Design review of a minibinder against UPF0178 protein ASG54_08740

The target is UPF0178 protein ASG54_08740 from Hyphomicrobiales.

Target sequence: MTTLYIDADACPVKDEAIEIAGRHDTPCVLVSNGGMRPSRYPGARIVTVSEGADVADNWIVEALEAGDVVVTADIPLAARALEKQALVLNSDGRDFTPESIGTALSMRAFKQHLRETGESKGYNKSYTPADRSRFRQRLDIALRKAVRAAE

Starting binder sequence: SMVDAFLRILDEVEVHQFTRGMVTVDDILRETRRRLDAYFVRNGASDAEIAEGRAIFATFRRYLRASENQ

The two are predicted to dock like this:
Amino acid sequence: MTTLYIDADACPVKDEAIEIAGRHDTPCVLVSNGGMRPSRYPGARIVTVSEGADVADNWIVEALEAGDVVVTADIPLAARALEKQALVLNSDGRDFTPESIGTALSMRAFKQHLRETGESKGYNKSYTPADRSRFRQRLDIALRKAVRAAE
Amino acid sequence: SMVDAFLRILDEVEVHQFTRGMVTVDDILRETRRRLDAYFVRNGASDAEIAEGRAIFATFRRYLRASENQ
Repeated sequence: MTTLYIDADACPVKDEAIEIAGRHDTPCVLVSNGGMRPSRYPGARIVTVSEGADVADNWIVEALEAGDVVVTADIPLAARALEKQALVLNSDGRDFTPESIGTALSMRAFKQHLRETGESKGYNKSYTPADRSRFRQRLDIALRKAVRAAE
Repeated sequence: SMVDAFLRILDEVEVHQFTRGMVTVDDILRETRRRLDAYFVRNGASDAEIAEGRAIFATFRRYLRASENQ
């Protein structure tokens, strides 16, 4: 049985993820440090965890089983989830894979280095309608694949 | 600034890789350089701006290559 886990505190697409999980009759667990309102989807539940950078991550990794799906922008969490053979998506619709995760970590580290040492005017990527649309498409594909593999 | 332009290019490269194709260090460097060179042309970059952007790229390459050995 496939379960969708969402690292909800920094996820701009929680409503989209719940909608798509409902479309696939997939249980959906939103992990948060608080402040979330209940969903109308009976298959969605909120797990509230203590404050702390790693608390939600640890909870998700401990709960994960092979073939589950994780939505997160946190690359360290993505790496741990991949080790447990979960399918992992970023909130912008990018898949994380065992082949790509190492370079994703390196790129994140370099971008931080460049911001700290360069003459940045504070450029930050905004979350666009295209990102949201890509996420919807990619999550639908991921859940279909995960459900099929569990059959 | 060239720092901001380079950060935008890296975000675009990350999106480009979403299809789970080959995501090697060489692929990332090739795509990043291609986008950087196109940026220079599109924006009429000065010699100084080109030199700055290429220095940032050289640092990026060294950083990615070093991480391959960890």

All structures and effects on binding described here come from a prediction model's assessment of the interface, and none is measured.

The first variant combines the binder replacements D4N, E14D and Y63H, and is predicted to destabilize the complex relative to the starting design. D4 hydrogen-bonds to target S120 and the K121 backbone, whereas N4 only grazes that loop. D14 still forms a salt bridge with target K111 and adds one with R94. H63 stays against target F110, trading contact with A109 for a hydrogen bond to the S106 backbone. The looser hold on the loop may explain the loss, but the effects cannot be separated. The starting design remains the current lead.

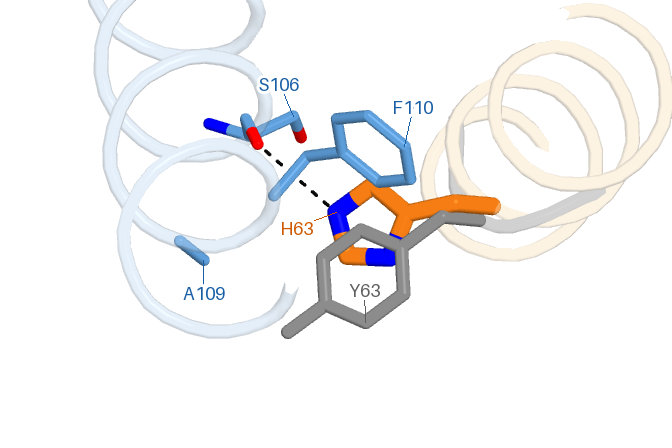
Y63H is shown near target S106, A109 and F110, with the old side chain in gray, the new one in orange and target residues in blue. Here and below, any dashes link polar atoms that lie close in one sampled model; some don't hold up in repeat predictions, and the text doesn't count them.

A variant with L10I and A55R is favored by the calculation. In binder helix 1, I10 keeps the leucine's contacts with target M107 and K111 but loses F110. Position 55, in helix 3, makes no steady target contact before or after, so these contacts do not explain the gain. Both replacements are carried forward in the current lead.

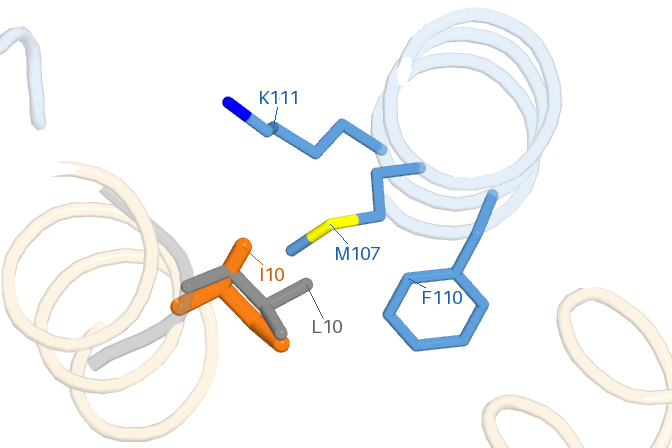
L10I is shown with target M107, F110 and K111.

Together, R8L and D11M are predicted to destabilize the complex greatly. In the current lead, R8 rests on target Y123, while D11 hydrogen-bonds to that tyrosine and forms a salt bridge with target K111. Methionine can supply neither polar interaction, which may be why the model cannot place this binder reliably.

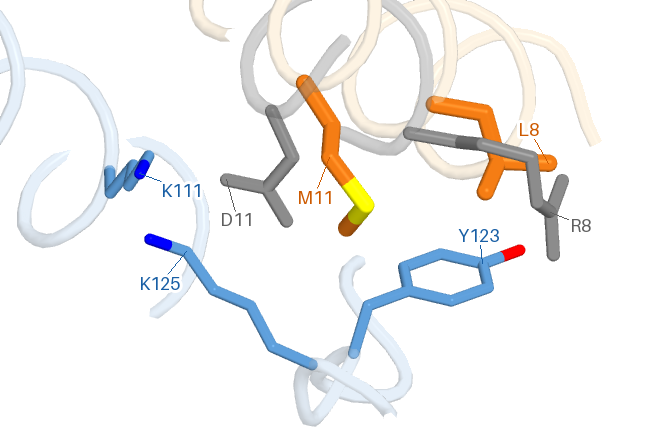
D11M and R8L are shown with target K111, Y123 and K125.

The calculation disfavors the helix 3 pair F60H and Y63K. F60 lies against the hydrophobic target residues M107 and F110, and Y63 covers target A109, F110 and H113, hydrogen-bonding to the histidine. In the variant, H60 leaves M107 and hydrogen-bonds to target T117, while K63 has no lasting contact. Binder I28, I56 and T59 also lose their packing, suggesting that these more polar side chains seat the binder less well.

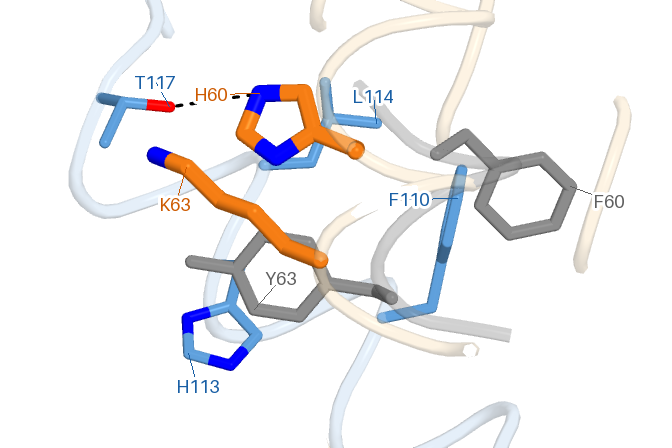
F60H and Y63K are shown near target F110, H113, L114 and T117, with the old binder superimposed on the new pose.

T19V with Y63Q is strongly disfavored by the calculation. Neither threonine nor valine at binder position 19 touches the target consistently. Q63 still reaches target F110 and H113, but without the tyrosine's hydrogen bond to H113 or its contact with A109. Losing the ring and its hydroxyl is the likelier cause, although it is not tested alone.

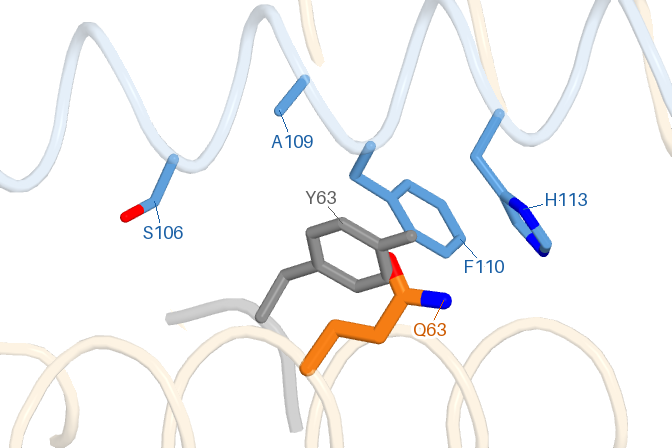
Y63Q is shown with target S106, A109, F110 and H113.

A variant carrying D4E, L7P, E14S and V23A is predicted to destabilize the complex severely. No reliable arrangement emerges, so only the old contacts offer clues. L7 sits among target K111, L114, R115 and Y123, and E14 forms salt bridges with target R94 and K111. Proline probably distorts helix 1, since it cannot donate a backbone hydrogen bond, and serine removes the charge at position 14.

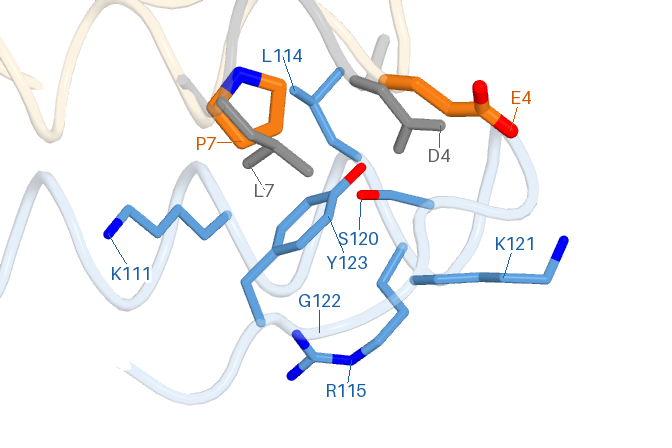
L7P and D4E are shown with target K111, L114, R115 and S120 through Y123.

The pair L7Y and D11R brings a large predicted destabilization. Y7 remains against target K111 and L114 and even hydrogen-bonds to the K111 backbone. R11, however, only brushes target Y123 and K125, and the aspartate's salt bridge and hydrogen bond are gone. Binder D4 also loses its hold on target K121 and Y123. A positive charge is plausibly a poor match for a site flanked by lysines.

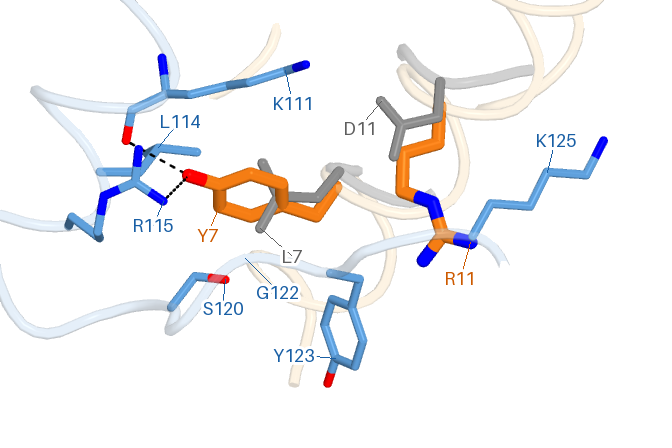
L7Y and D11R are shown with target K111, L114, S120, Y123 and K125.

The calculation strongly disfavors D11M, F18H and I56Q together, and finds no dependable binding arrangement. In the current lead, F18 lies on target R94 and I56 on target L114, and more polar side chains could weaken that packing. The variant also removes the pairing of D11 with target K111, a recurring suspect.

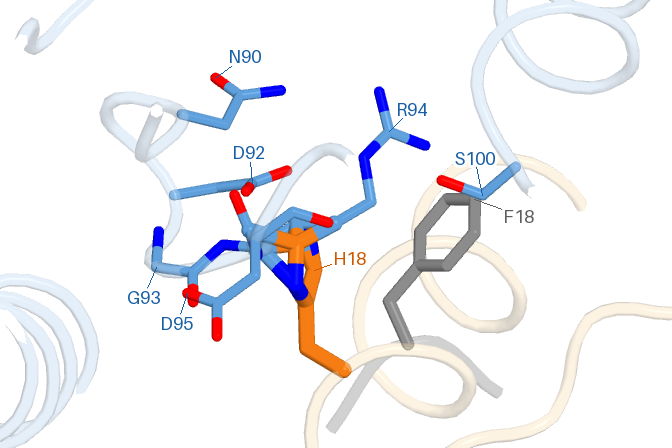
F18H is shown with target N90, D92, G93, R94, D95 and S100.

I10L with F60L leaves predicted stability about the same. The restored L10 regains target F110, and L60 meets target M107 and F110 as the phenylalanine does. Position 60 therefore seems able to do without an aromatic ring if it stays hydrophobic, though the two replacements could offset each other. The current lead keeps I10 and F60.

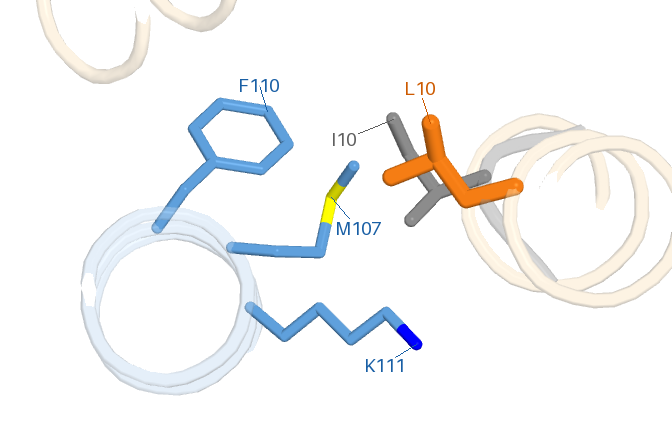
I10L is shown with target M107, F110 and K111.

Combining D11A, F18A, T59N and L64F is predicted to destabilize the complex greatly. A18 still touches target R94, and its backbone hydrogen-bonds to R138. N59 exchanges packing against target F110 for a hydrogen bond to H113, and F64 settles onto target T103, S106 and M107. These additions apparently cannot make up for what is lost, notably the polar links to target K111 and Y123 that A11 cannot form.

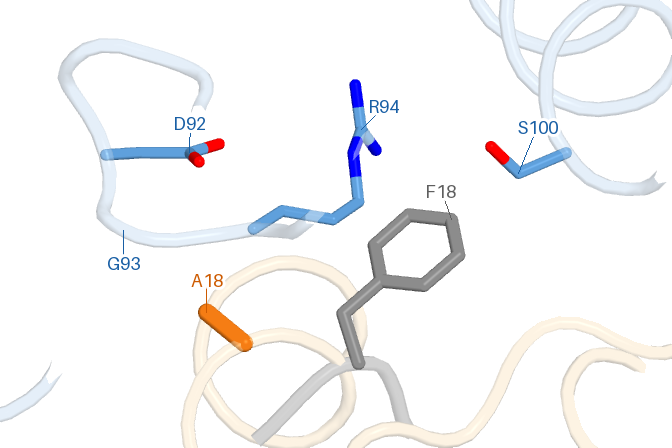
F18A is shown with target D92, G93, R94 and S100.

The helix 1 replacements I10D, E14Y and F18L are heavily disfavored by the calculation. The binder's position becomes uncertain, so any explanation rests on the old contacts. Aspartate puts a charge where I10 meets target M107 and K111 through nonpolar packing, and tyrosine removes the charge that pairs E14 with target R94 and K111. Either could be costly.

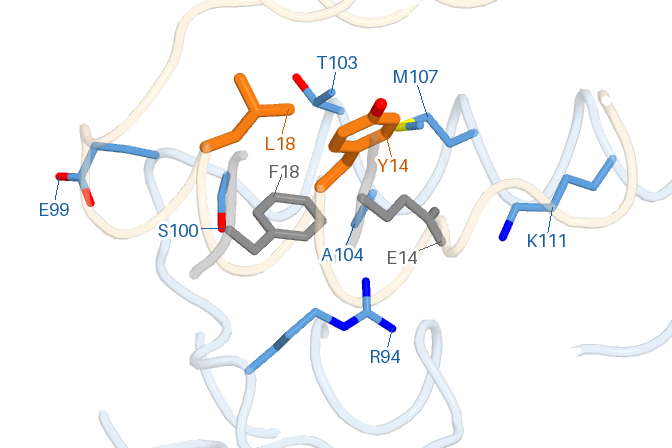
F18L and E14Y are shown near target R94, S100, T103, M107 and K111, with the variant superimposed on the earlier design's pose.

With V3A, L7M, T19I and L64P, the calculation shows essentially no change. M7 preserves the leucine's contacts with target K111, L114 and Y123, as suits a flexible hydrophobic substitute, while the smaller A3 retains only target E119. I19 makes no steady contact, and P64, near the end of helix 3, only skims target S106. Binder Y63 loses its hydrogen bond to target H113, hinting that its ring packing matters more than that bond. None of these replacements is kept.

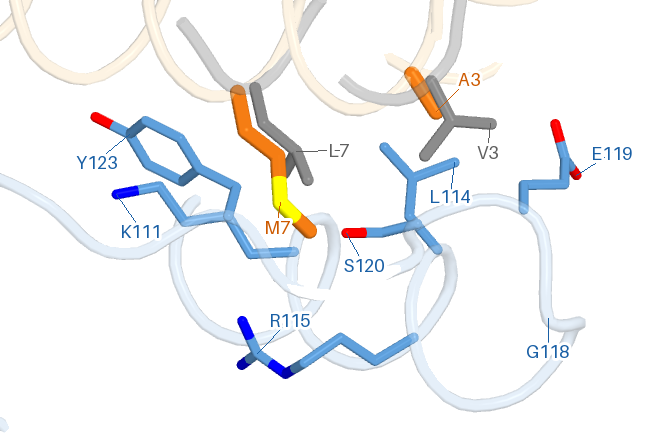
L7M and V3A are shown with target K111, L114, R115, E119, S120 and Y123.

R8Y, E14K, Y63Q and L64I together are predicted to destabilize the complex sharply. The model settles on no trustworthy placement. Lysine at binder position 14 would face the positive target residues R94 and K111, probably turning attraction into repulsion. The variant also gives up the Y63 ring, so the charge reversal cannot take all the blame.

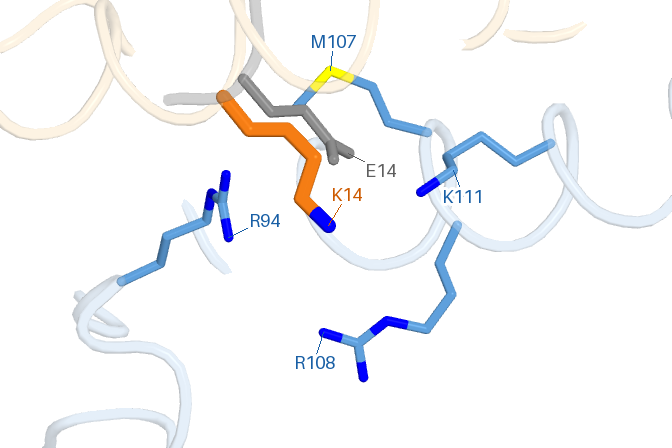
E14K is shown with target R94, M107, R108 and K111.

A variant with T19S, D27E, G53A and S67A is neither favored nor disfavored by the calculation. Binder positions 19, 27 and 53 have no persistent target contact in either design. S67 only grazes target G102, T103 and S106, and A67 rests against G102. Little changes at the interface, and the current lead stands.

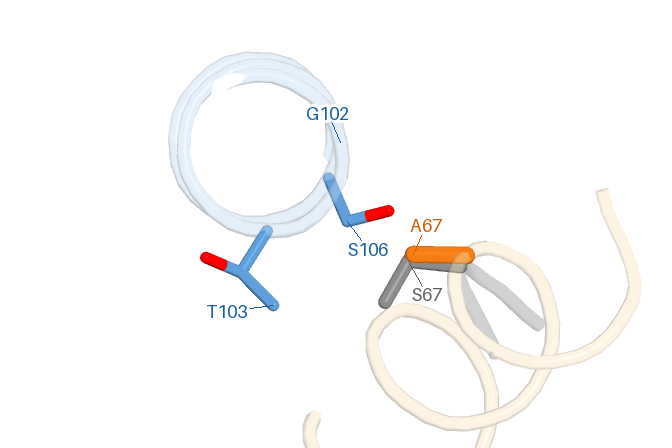
S67A is shown with target G102, T103 and S106.

The set D4L, F6Y and S67M is predicted to destabilize the complex. L4 touches target S120 and Y123 but cannot make the aspartate's hydrogen bonds. Y6 stays on target F110, bringing a hydroxyl to a nonpolar contact, and the larger M67 lies against target G102 and S106. The contacts do not single out a cause.

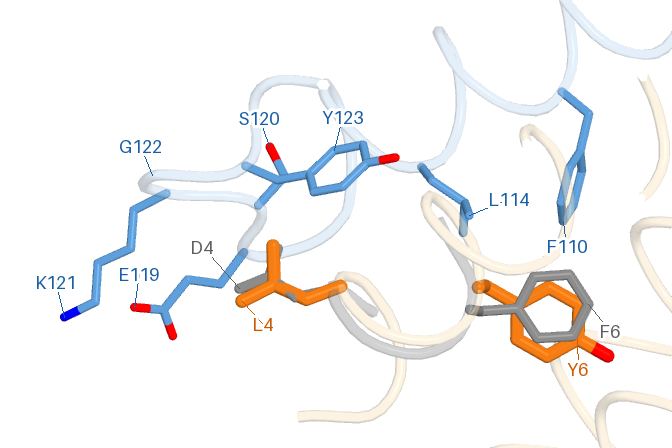
D4L and F6Y are shown with target F110, L114 and E119 through Y123.

The set D4I, F6V and T59L is predicted to stabilize the complex. I4 gives up the hydrogen bonds to target S120 and K121 and touches only Y123, so those bonds are evidently dispensable here. V6 no longer reaches target F110, while L59 offers that ring a larger nonpolar surface than threonine does. Binder D11 and E14 gain packing against target Y123 and R94, respectively. A better hydrophobic fit or a small shift of helix 1 could account for the gain, but the credit belongs to the group. All three replacements enter the current lead.

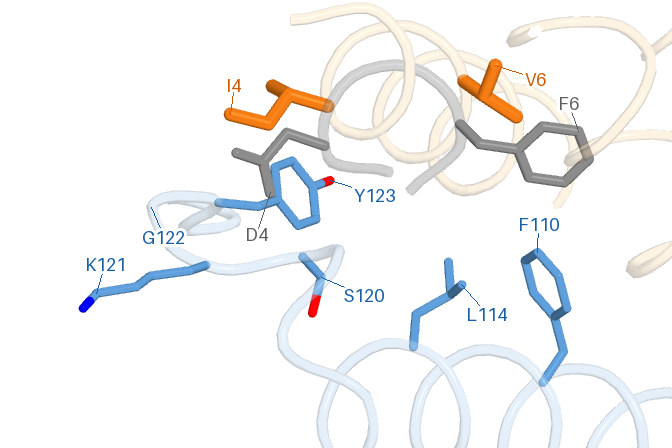
D4I and F6V are shown with target F110, L114 and S120 through Y123.

The calculation favors a variant with M22T, D27S, F57Y and R61K. These binder positions lie in a loop (22), helix 2 (27) and helix 3 (57 and 61), and none touches the target steadily before or after. Direct contacts do not explain the result, though an effect on the binder's own fold is possible. This variant becomes the current lead.

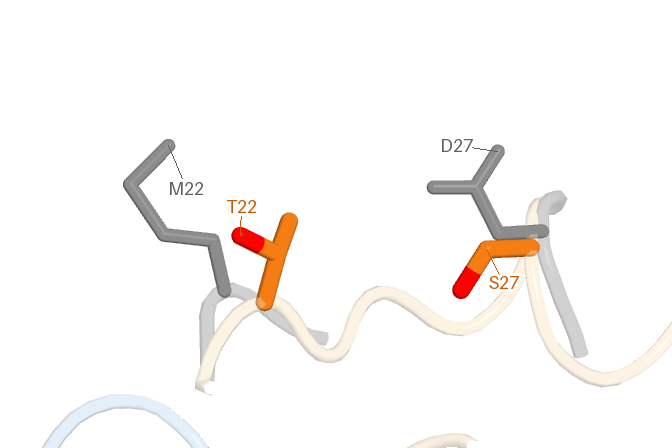
M22T and D27S are shown, with no target residue near enough to be drawn.

E14S, V15I, V23I and L59F together are predicted to destabilize the complex. S14 has a hydrogen bond to target R94 in place of the glutamate's salt bridges with R94 and K111. I15 extends its contact from target R134 to D92 and R94, while I23 and F59 stay on target S100 and F110, respectively. A salt bridge that the current lead makes between binder R55 and target E119 also disappears. The lost charge pairs probably outweigh the added packing, and the variant is not kept.

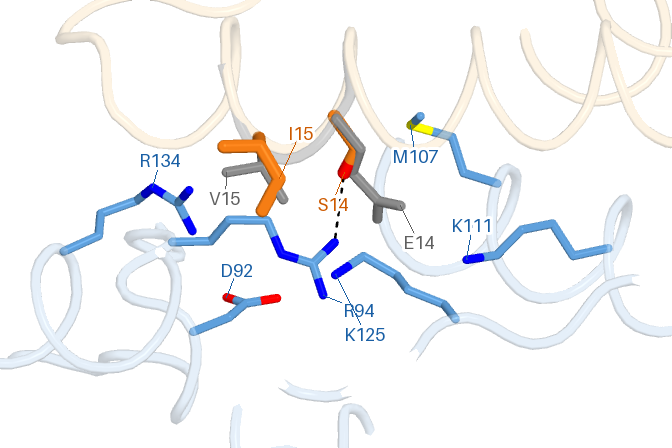
V15I and E14S are shown with target D92, R94, M107, K111, K125 and R134.

The best design overall carries D4I, F6V, L10I, M22T, D27S, A55R, F57Y, T59L and R61K. The calculation strongly favors it over the starting design and models its interface with confidence.

Final binder sequence: SMVIAVLRIIDEVEVHQFTRGTVTVDSILRETRRRLDAYFVRNGASDAEIAEGRRIYALFKRYLRASENQ

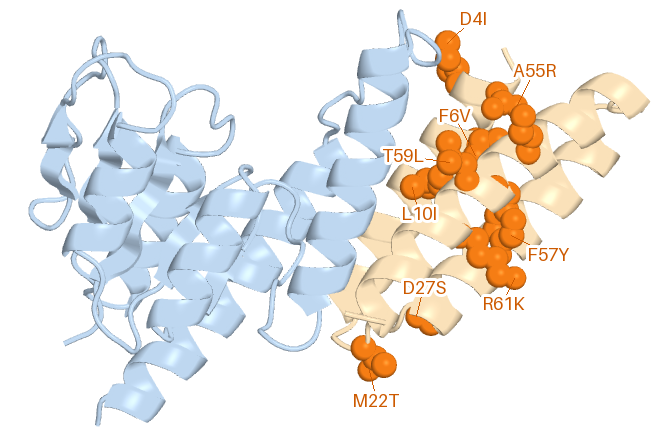
The whole final complex is shown with the target in pale blue, the binder in pale orange and the side chains that differ from the start as orange spheres.

Against this target, the predictions favor acidic side chains on helix 1 next to a broad hydrophobic face. Binder D11 pairs with target K111 and hydrogen-bonds to Y123, while binder E14 bridges target R94 and K111. Every variant that replaces either is disfavored, and strongly so whenever D11 goes, although other replacements always accompany them.

On helix 3, the predictions favor nonpolar packing around target M107, F110 and L114, supplied by binder I56, L59, F60 and the ring of Y63. Leucine appears acceptable at position 60, but no variant lacking Y63 holds up. On helix 1, leucine or methionine suits position 7, isoleucine or leucine suits position 10, and position 4 need not hydrogen-bond. Binder F18 ends up among target R94, F96, S100, T103, A104 and M107 and seems worth keeping, though it is only ever replaced alongside D11 or E14.

The calculation argues against neutral or positive residues at binder positions 11 and 14, proline or tyrosine at 7, a charge at 10, and more polar substitutes at 60 and 63. Because each of these lessons comes from combined replacements, they are inferences about what the model prefers.